Student: The target is a cytochrome c domain-containing protein from Komagataeibacter, possibly just one domain of it: MKKRLLAALFSLSLPAAPALAADGAALFQTNCSACHQADGQGVPGQFPPLAGRVSKIAATPEGRQYVIAVALNGLMGPITAAGNTYASFMPPFKTLPDDQIAAILNHVAGLPSGPDATVFTAEDVAAGRKESLTPPAVIEKRKALDAQHPLP

The starting binder is this nanobody: DVQLVESGGGSVQAGGSLRLSCAASGKIRSDDAMGWFRQAPGKEREGVAAGFAGDGTRYYADSVKGRFTVSLDNAENTVYLQMNSLKPEDTALYYCAALLLIRRPGKLPKRPLYWGQGTQVTVSS

How does it sit on the target?

Tutor: The structures and outcomes all come from computation, with nothing measured experimentally. Numbering is sequential along each chain and follows no antibody scheme.

The nanobody covers a largely hydrophobic surface. Ala33 in CDR1 rests on target Phe89. In CDR2, Ala50 meets target Met76, while Phe52 and Tyr59 lie against target prolines. In CDR3, Leu99 and Leu113 share target Phe47, and Arg111 reaches target Ala34 and Cys35. Framework residues Phe37, Glu44 and Trp115 cover the target's strands.

Student: What does p.Thr57Arg do? That CDR2 threonine has no lasting contact with the target.

Tutor: The mutant ranks far better and becomes the working design. Arg57 only grazes target Pro92 and Thr95, but binder Ala97 and Leu113 now settle on target Phe89, while some packing on target Ser88 goes. The long, charged side chain may favor a better seating, though its own contacts hardly explain so large a gain.

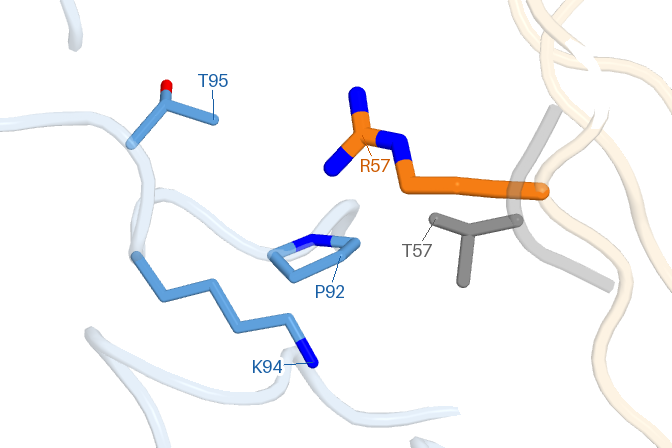
The p.Thr57Arg site, with the old side chain gray, the new one orange, and target Pro92, Lys94 and Thr95 blue. Each close-up shows one of several predicted models, with close polar atoms joined by dashes; only those that persist from model to model count as bonds in the text.

Student: And p.Leu99Ile/p.Leu108Trp in CDR3? Leu99 lies against target Phe47, Phe89 and Pro91, and Leu108 brushes target Gln29.

Tutor: It underperforms the working design by a wide margin in silico. Trp108 rests on Gln29, but Ile99 misses Pro91, and binder Ala97 and Leu113 leave Phe89. Isoleucine branches closer to the backbone and may fill this patch less well, although the tryptophan could also be responsible.

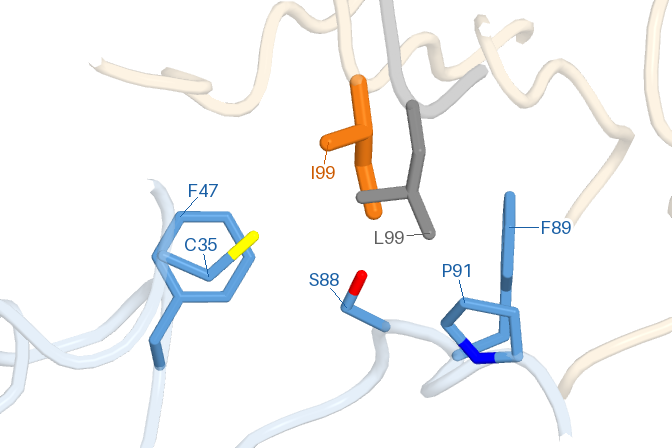
The p.Leu99Ile site with target Phe47, Phe89 and Pro91.

Student: What about p.Leu99Phe/p.Pro109Ile? That changes the same leucine and a CDR3 proline that lightly touches target Ala34.

Tutor: This ranks far worse, and the binder cannot be placed reliably. Phenylalanine might crowd the patch, or losing proline might loosen the loop, but there are no dependable contacts to consult.

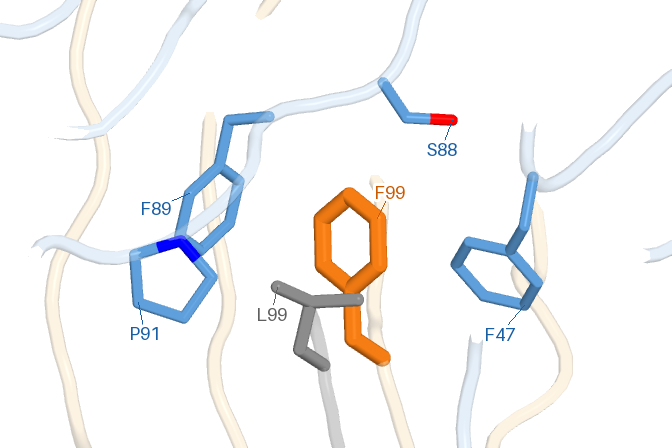
The p.Leu99Phe replacement beside target Phe47, Phe89 and Pro91.

Student: How does p.Leu108Ala/p.Arg111Glu fare? Leu108 skims target Gln29, while Arg111 lies on target Ala34 and Cys35, with a backbone-to-backbone hydrogen bond to Ala34.

Tutor: It ranks worse. Glu111 keeps the arginine's contacts, as a backbone bond needs no particular side chain. Ala108 loses touch with the target, and binder Lys110 loses its hydrogen bond to target Gln37. Either the smaller side chain or the reversed charge could be unsettling the loop.

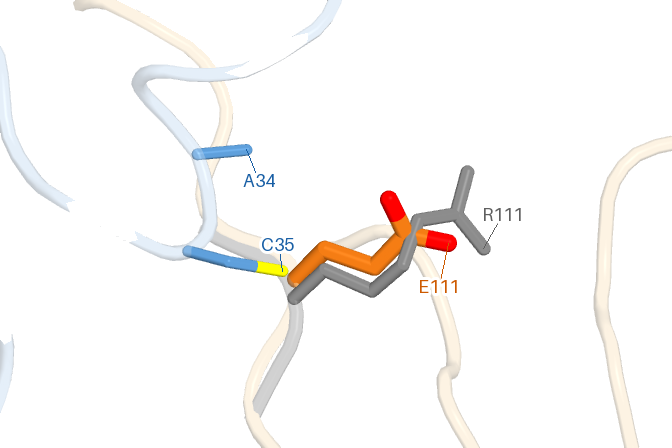
The p.Arg111Glu site with target Ala34 and Cys35.

Student: Arg57 only grazes target Pro92 and Thr95. What happens with p.Arg57Ile?

Tutor: The ranking is far worse. Ile57 just reaches target Lys94. Binder Lys110 and Leu113 lose their hydrogen bonds to target Gln37 and Gln46 respectively, and Leu113 also leaves target Phe89. Threonine and isoleucine both trail arginine, so length or charge here probably influences how the whole binder sits.

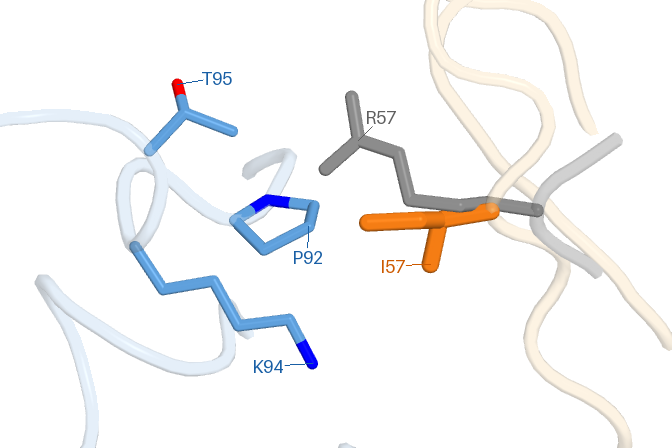
The p.Arg57Ile replacement near target Pro92, Lys94 and Thr95.

Student: And p.Leu99Asp, at the leucine touching target Phe47, Phe89 and Pro91?

Tutor: It underperforms heavily in silico, with no trustworthy binding arrangement. This mutant isolates position 99. Burying a carboxylate among hydrophobic rings would strip away its water without supplying polar partners, a likely reason for the drop.

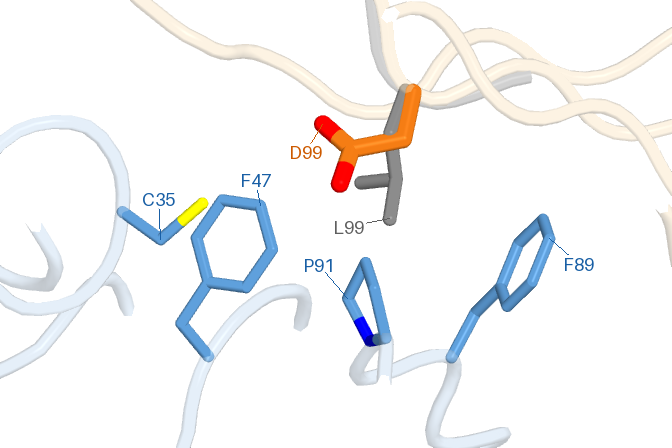
The p.Leu99Asp mutant laid onto the earlier design's pose, with target Cys35, Phe47, Phe89 and Pro91.

Student: What does p.Pro109Ser do? The proline makes only glancing contact with target Ala34.

Tutor: That mutant ranks far worse. Ser109 keeps the glancing contact and binder Leu108 settles on target Gln29, but the bond to target Gln37 goes, and binder Ala97 and Leu113 come off target Phe89. Proline restricts the backbone, so it may hold CDR3 in a shape that positions other residues.

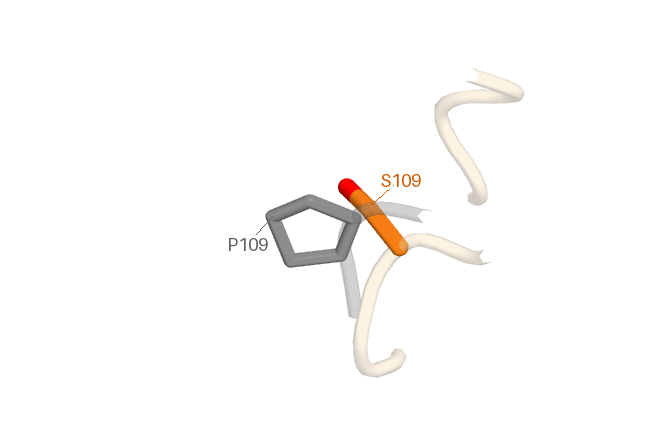
The p.Pro109Ser site, with no target residue close enough to be drawn.

Student: How about p.Gly35Asp/p.Pro112Leu? Gly35 in CDR1 just reaches target Phe89, and Pro112 in CDR3 skims target Gln46 and Phe47.

Tutor: It ranks far worse, and the binder shifts. Asp35 presses on Phe89 while binder Phe37 and Ala97 lose that ring, and Leu112 brushes target Ala34. New contacts form, including a backbone bond between binder Gly47 and target Ala87, without compensating. Gly35 may leave necessary room for Phe89, though the replacements cannot be separated.

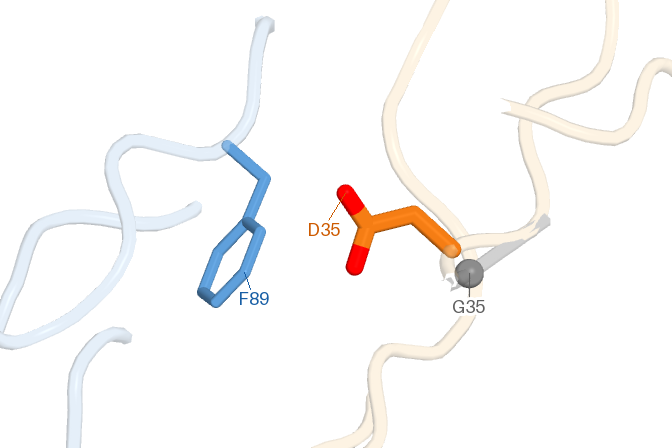
The p.Gly35Asp site with target Phe89, the old binder laid onto the new pose.

Student: And p.Phe52Tyr/p.Pro112Tyr? Phe52 covers target Pro91 and Pro92, and Pro112 has those light contacts with target Gln46 and Phe47.

Tutor: The pair underperforms in silico. Tyr112 touches much as proline does, but Tyr52 keeps only Pro91, and binder Phe37, Ala50 and Ala97 lose target Phe89. The added hydroxyl at 52 or the bulk at 112 may disturb the fit.

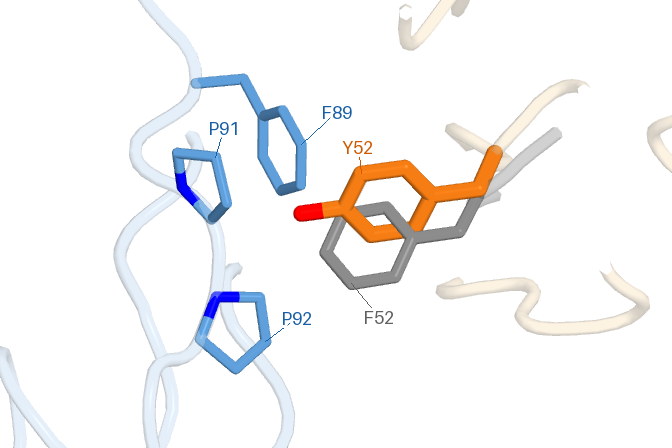
The p.Phe52Tyr replacement beside target Phe89, Pro91 and Pro92.

Student: What about p.Arg57Gln/p.Leu99Tyr, changing the arginine near target Thr95 and the leucine on target Phe47, Phe89 and Pro91?

Tutor: It ranks far worse, and no convincing complex emerges. Glutamine removes a charge, and tyrosine brings a large, polar-tipped ring to a hydrophobic patch. Both positions are sensitive on their own, so either could contribute.

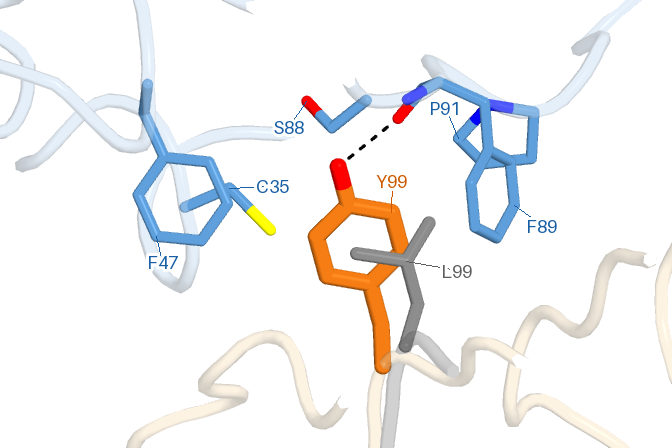
The p.Leu99Tyr site with target Phe47, Phe89 and Pro91.

Student: How does p.Gly35Arg/p.Phe52Tyr do? The glycine borders target Phe89, and the phenylalanine rests on target Pro91 and Pro92.

Tutor: In silico it underperforms badly, leaving the binder's placement uncertain. Arginine plausibly needs more room than the glycine site offers, but the tyrosine may share the blame.

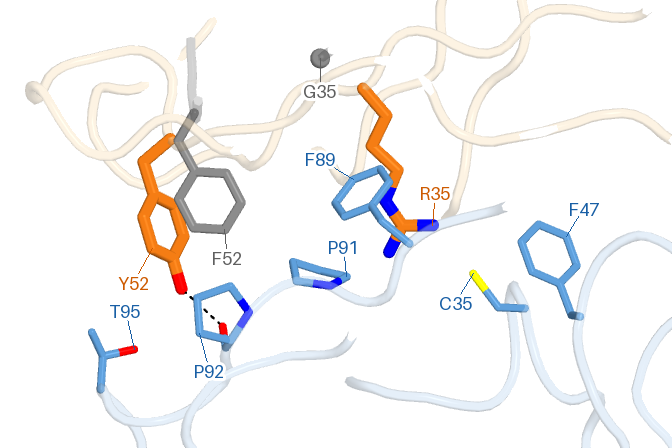
The p.Gly35Arg/p.Phe52Tyr sites with target Phe47, Phe89, Pro91 and Pro92.

Student: And p.Leu113Thr? This CDR3 leucine contacts target Phe47 and Phe89, and its backbone hydrogen-bonds to target Gln46.

Tutor: The mutant ranks far worse, without a dependable pose. Threonine could in principle keep a backbone bond, so the likelier problem is a side chain too short and polar to span those aromatic rings.

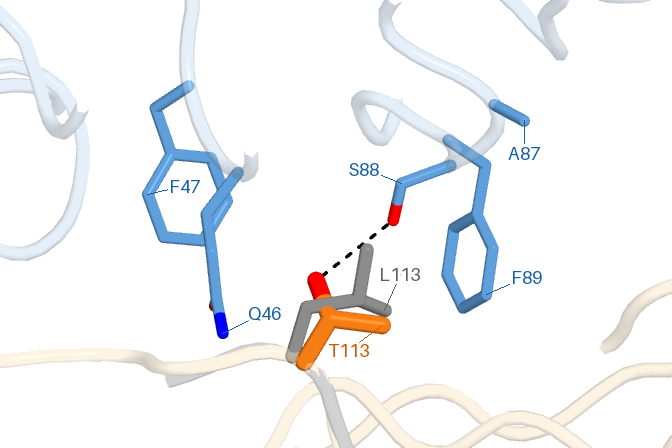
The p.Leu113Thr replacement among target Gln46, Phe47 and Phe89.

Student: What of p.Gly35Lys/p.Pro109His? The old residues lightly touch target Phe89 and Ala34, respectively.

Tutor: It ranks far worse, and the prediction settles on no clear placement. Crowding at 35 and a looser loop at 109 are both plausible, and this pair cannot distinguish them.

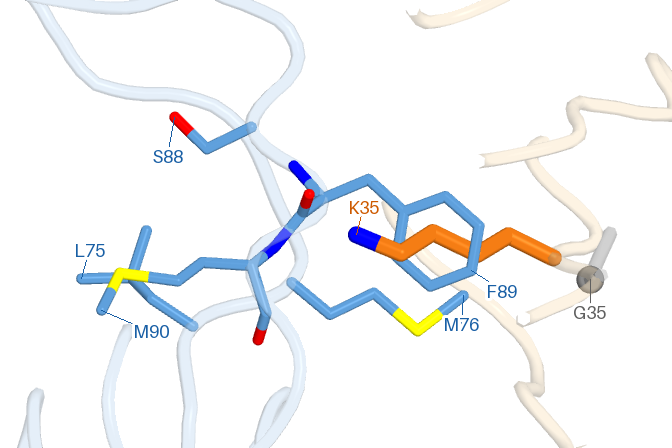
The p.Gly35Lys site, with the mutant laid onto the earlier design's pose near target Met76, Phe89 and Met90.

Student: How about p.Arg29Ser/p.Pro112Lys? Arg29 in CDR1 makes no persistent target contact, and Pro112 skims target Gln46 and Phe47.

Tutor: This outperforms the working design in silico, so both replacements are carried forward with Arg57. Ser29 stays off the target, Lys112 keeps the light contacts, and binder Arg111 gains packing on target Phe47. A small CDR3 adjustment may help, but the contacts do not show which replacement matters. Proline is evidently dispensable at 112.

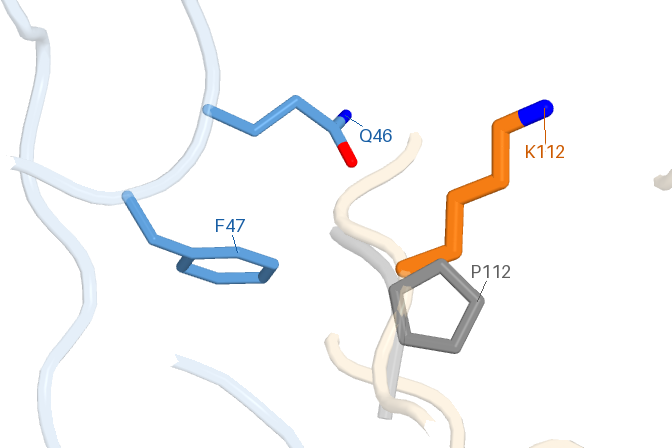
The p.Pro112Lys site with target Gln46 and Phe47.

Student: And p.Phe52Pro/p.Lys112Glu? In this working design Phe52 rests on target Pro91, with Lys112 beside target Gln46 and Phe47.

Tutor: It ranks worse. The binder shifts, with Pro52 on target Pro92 and Glu112 grazing target Ala34. Binder Phe37 and Ala50 leave target Met76, and binder Ala61 leaves target Pro136. Either swapping the aromatic ring for proline or reversing the charge could drive the movement.

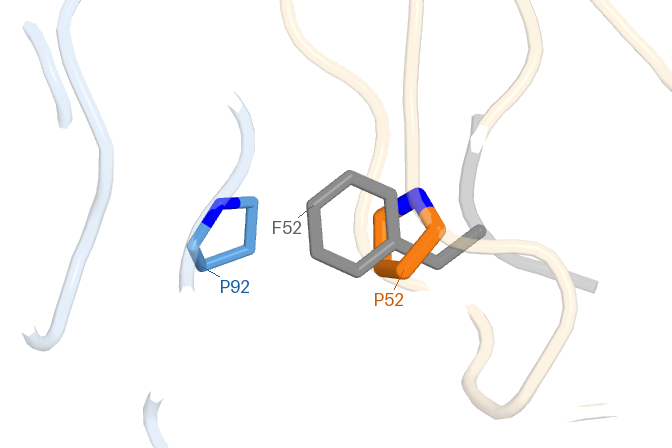
The p.Phe52Pro site with target Pro92, the old binder laid onto the new pose.

Student: What does p.Tyr59Leu do? That CDR2 tyrosine lies against target Pro92 and Pro135.

Tutor: It underperforms greatly in silico. Leu59 keeps both prolines and adds target Met76, but binder Phe37 and Ala50 lose that methionine. Hydrogen bonds also appear, from binder Arg57 to the target's Pro92 backbone and from binder Asp62 to target Thr134. New contacts need not mean a better fit. The flat ring may suit the prolines better, though the size of the drop remains unexplained.

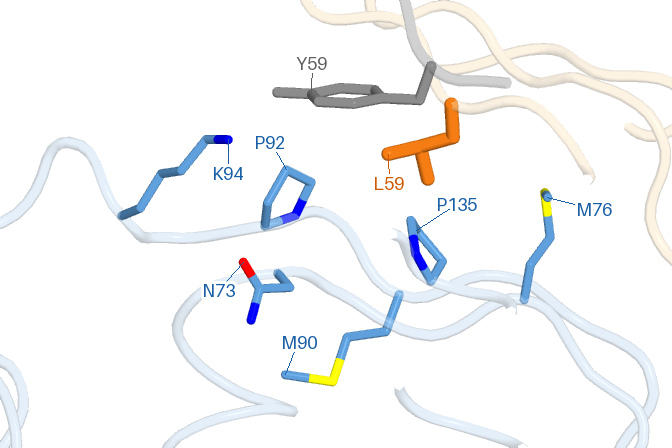
The p.Tyr59Leu replacement among target Met76, Pro92 and Pro135.

Student: How does p.Ala33Phe/p.Lys110Arg fare? Ala33 touches target Phe89, and Lys110 in CDR3 hydrogen-bonds to target Gln37.

Tutor: It ranks better, and both replacements join the working design. Phe33 spans target Phe89, Pro91 and Pro92, while Arg110 keeps the bond and also lies against Gln37. Binder Arg57 settles on target Thr95 and Leu99 on target Cys35, although binder Arg111 leaves target Phe47. Fuller packing at either replaced site could account for the gain.

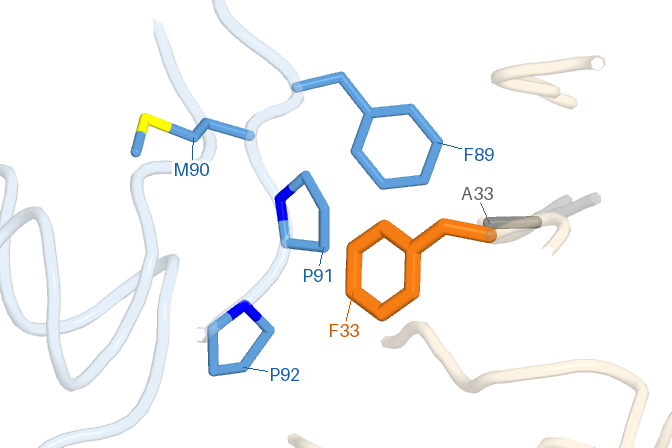
The p.Ala33Phe site with target Phe89, Pro91 and Pro92.

Student: And p.Phe52Thr/p.Ala97Glu? Phe52 now covers target Pro91 and Pro92, and Ala97 in CDR3 sits on target Phe89.

Tutor: This ranks far worse. Thr52 has no lasting target contact. Glu97 meets target Ser88 and hydrogen-bonds to the Phe89 backbone. Despite some new packing elsewhere, binder Phe33, Ala50 and Arg57 lose target Pro92, Met76 and Thr95, respectively. Uncovering the prolines or burying a charge probably costs more than the bond returns.

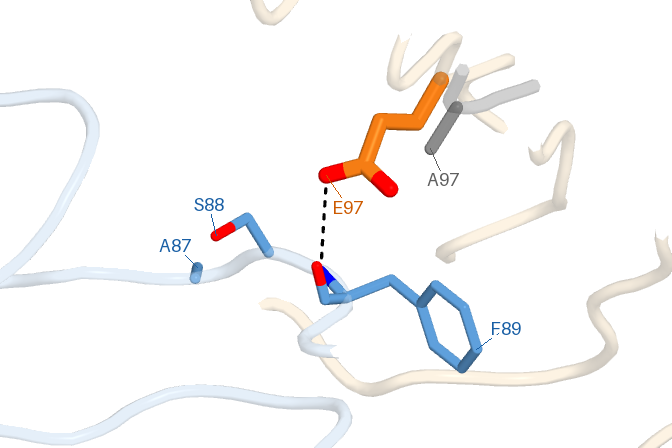
The p.Ala97Glu replacement beside target Ala87, Ser88 and Phe89.

Student: Which design comes out best overall?

Tutor: The one carrying p.Arg29Ser/p.Ala33Phe/p.Thr57Arg/p.Lys110Arg/p.Pro112Lys. It ranks far better than the start, and its interface is predicted with confidence. Its sequence is: DVQLVESGGGSVQAGGSLRLSCAASGKISSDDFMGWFRQAPGKEREGVAAGFAGDGRRYYADSVKGRFTVSLDNAENTVYLQMNSLKPEDTALYYCAALLLIRRPGKLPRRKLYWGQGTQVTVSS

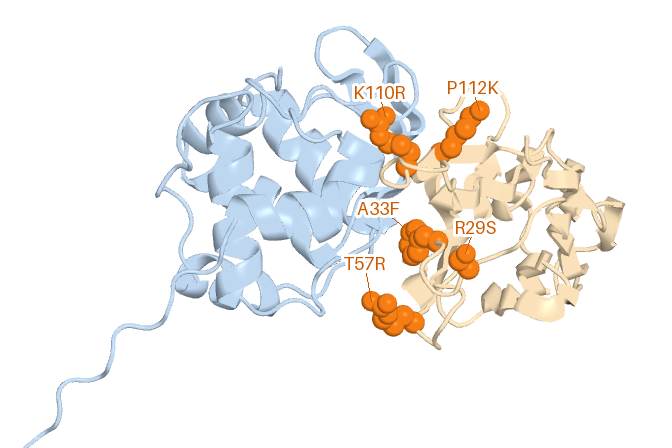
The whole final complex, with the target pale blue, the binder pale orange, and side chains that differ from the start as orange spheres.

Student: So what does this target want from a binder?

Tutor: The predictions favor close hydrophobic cover of target Phe47, Met76, Phe89, Pro91 and Pro92. On the binder, that means leucines at 99 and 113, aromatic rings at 33, 37, 52 and 59, and small residues at 35, 50 and 97 around the target's Phe89.

They also favor arginine at 57, the only improvement isolated as a single replacement, and proline at 109, probably for loop shape. Hydrogen bonds complete the modelled interface, from binder Arg110 to target Gln37 and from the backbones of binder Tyr60, Arg111 and Leu113 to target Thr134, Ala34 and Gln46. Binder Ser29, Phe33, Arg110 and Lys112 have support only from paired replacements.

The clearest things to avoid are aspartate at 99, threonine at 113, leucine at 59, serine at 109 and short branched residues at 57. With less certainty, the predictions also disfavor aromatic rings at 99, replacing Phe52, and charged side chains at 35 or 97.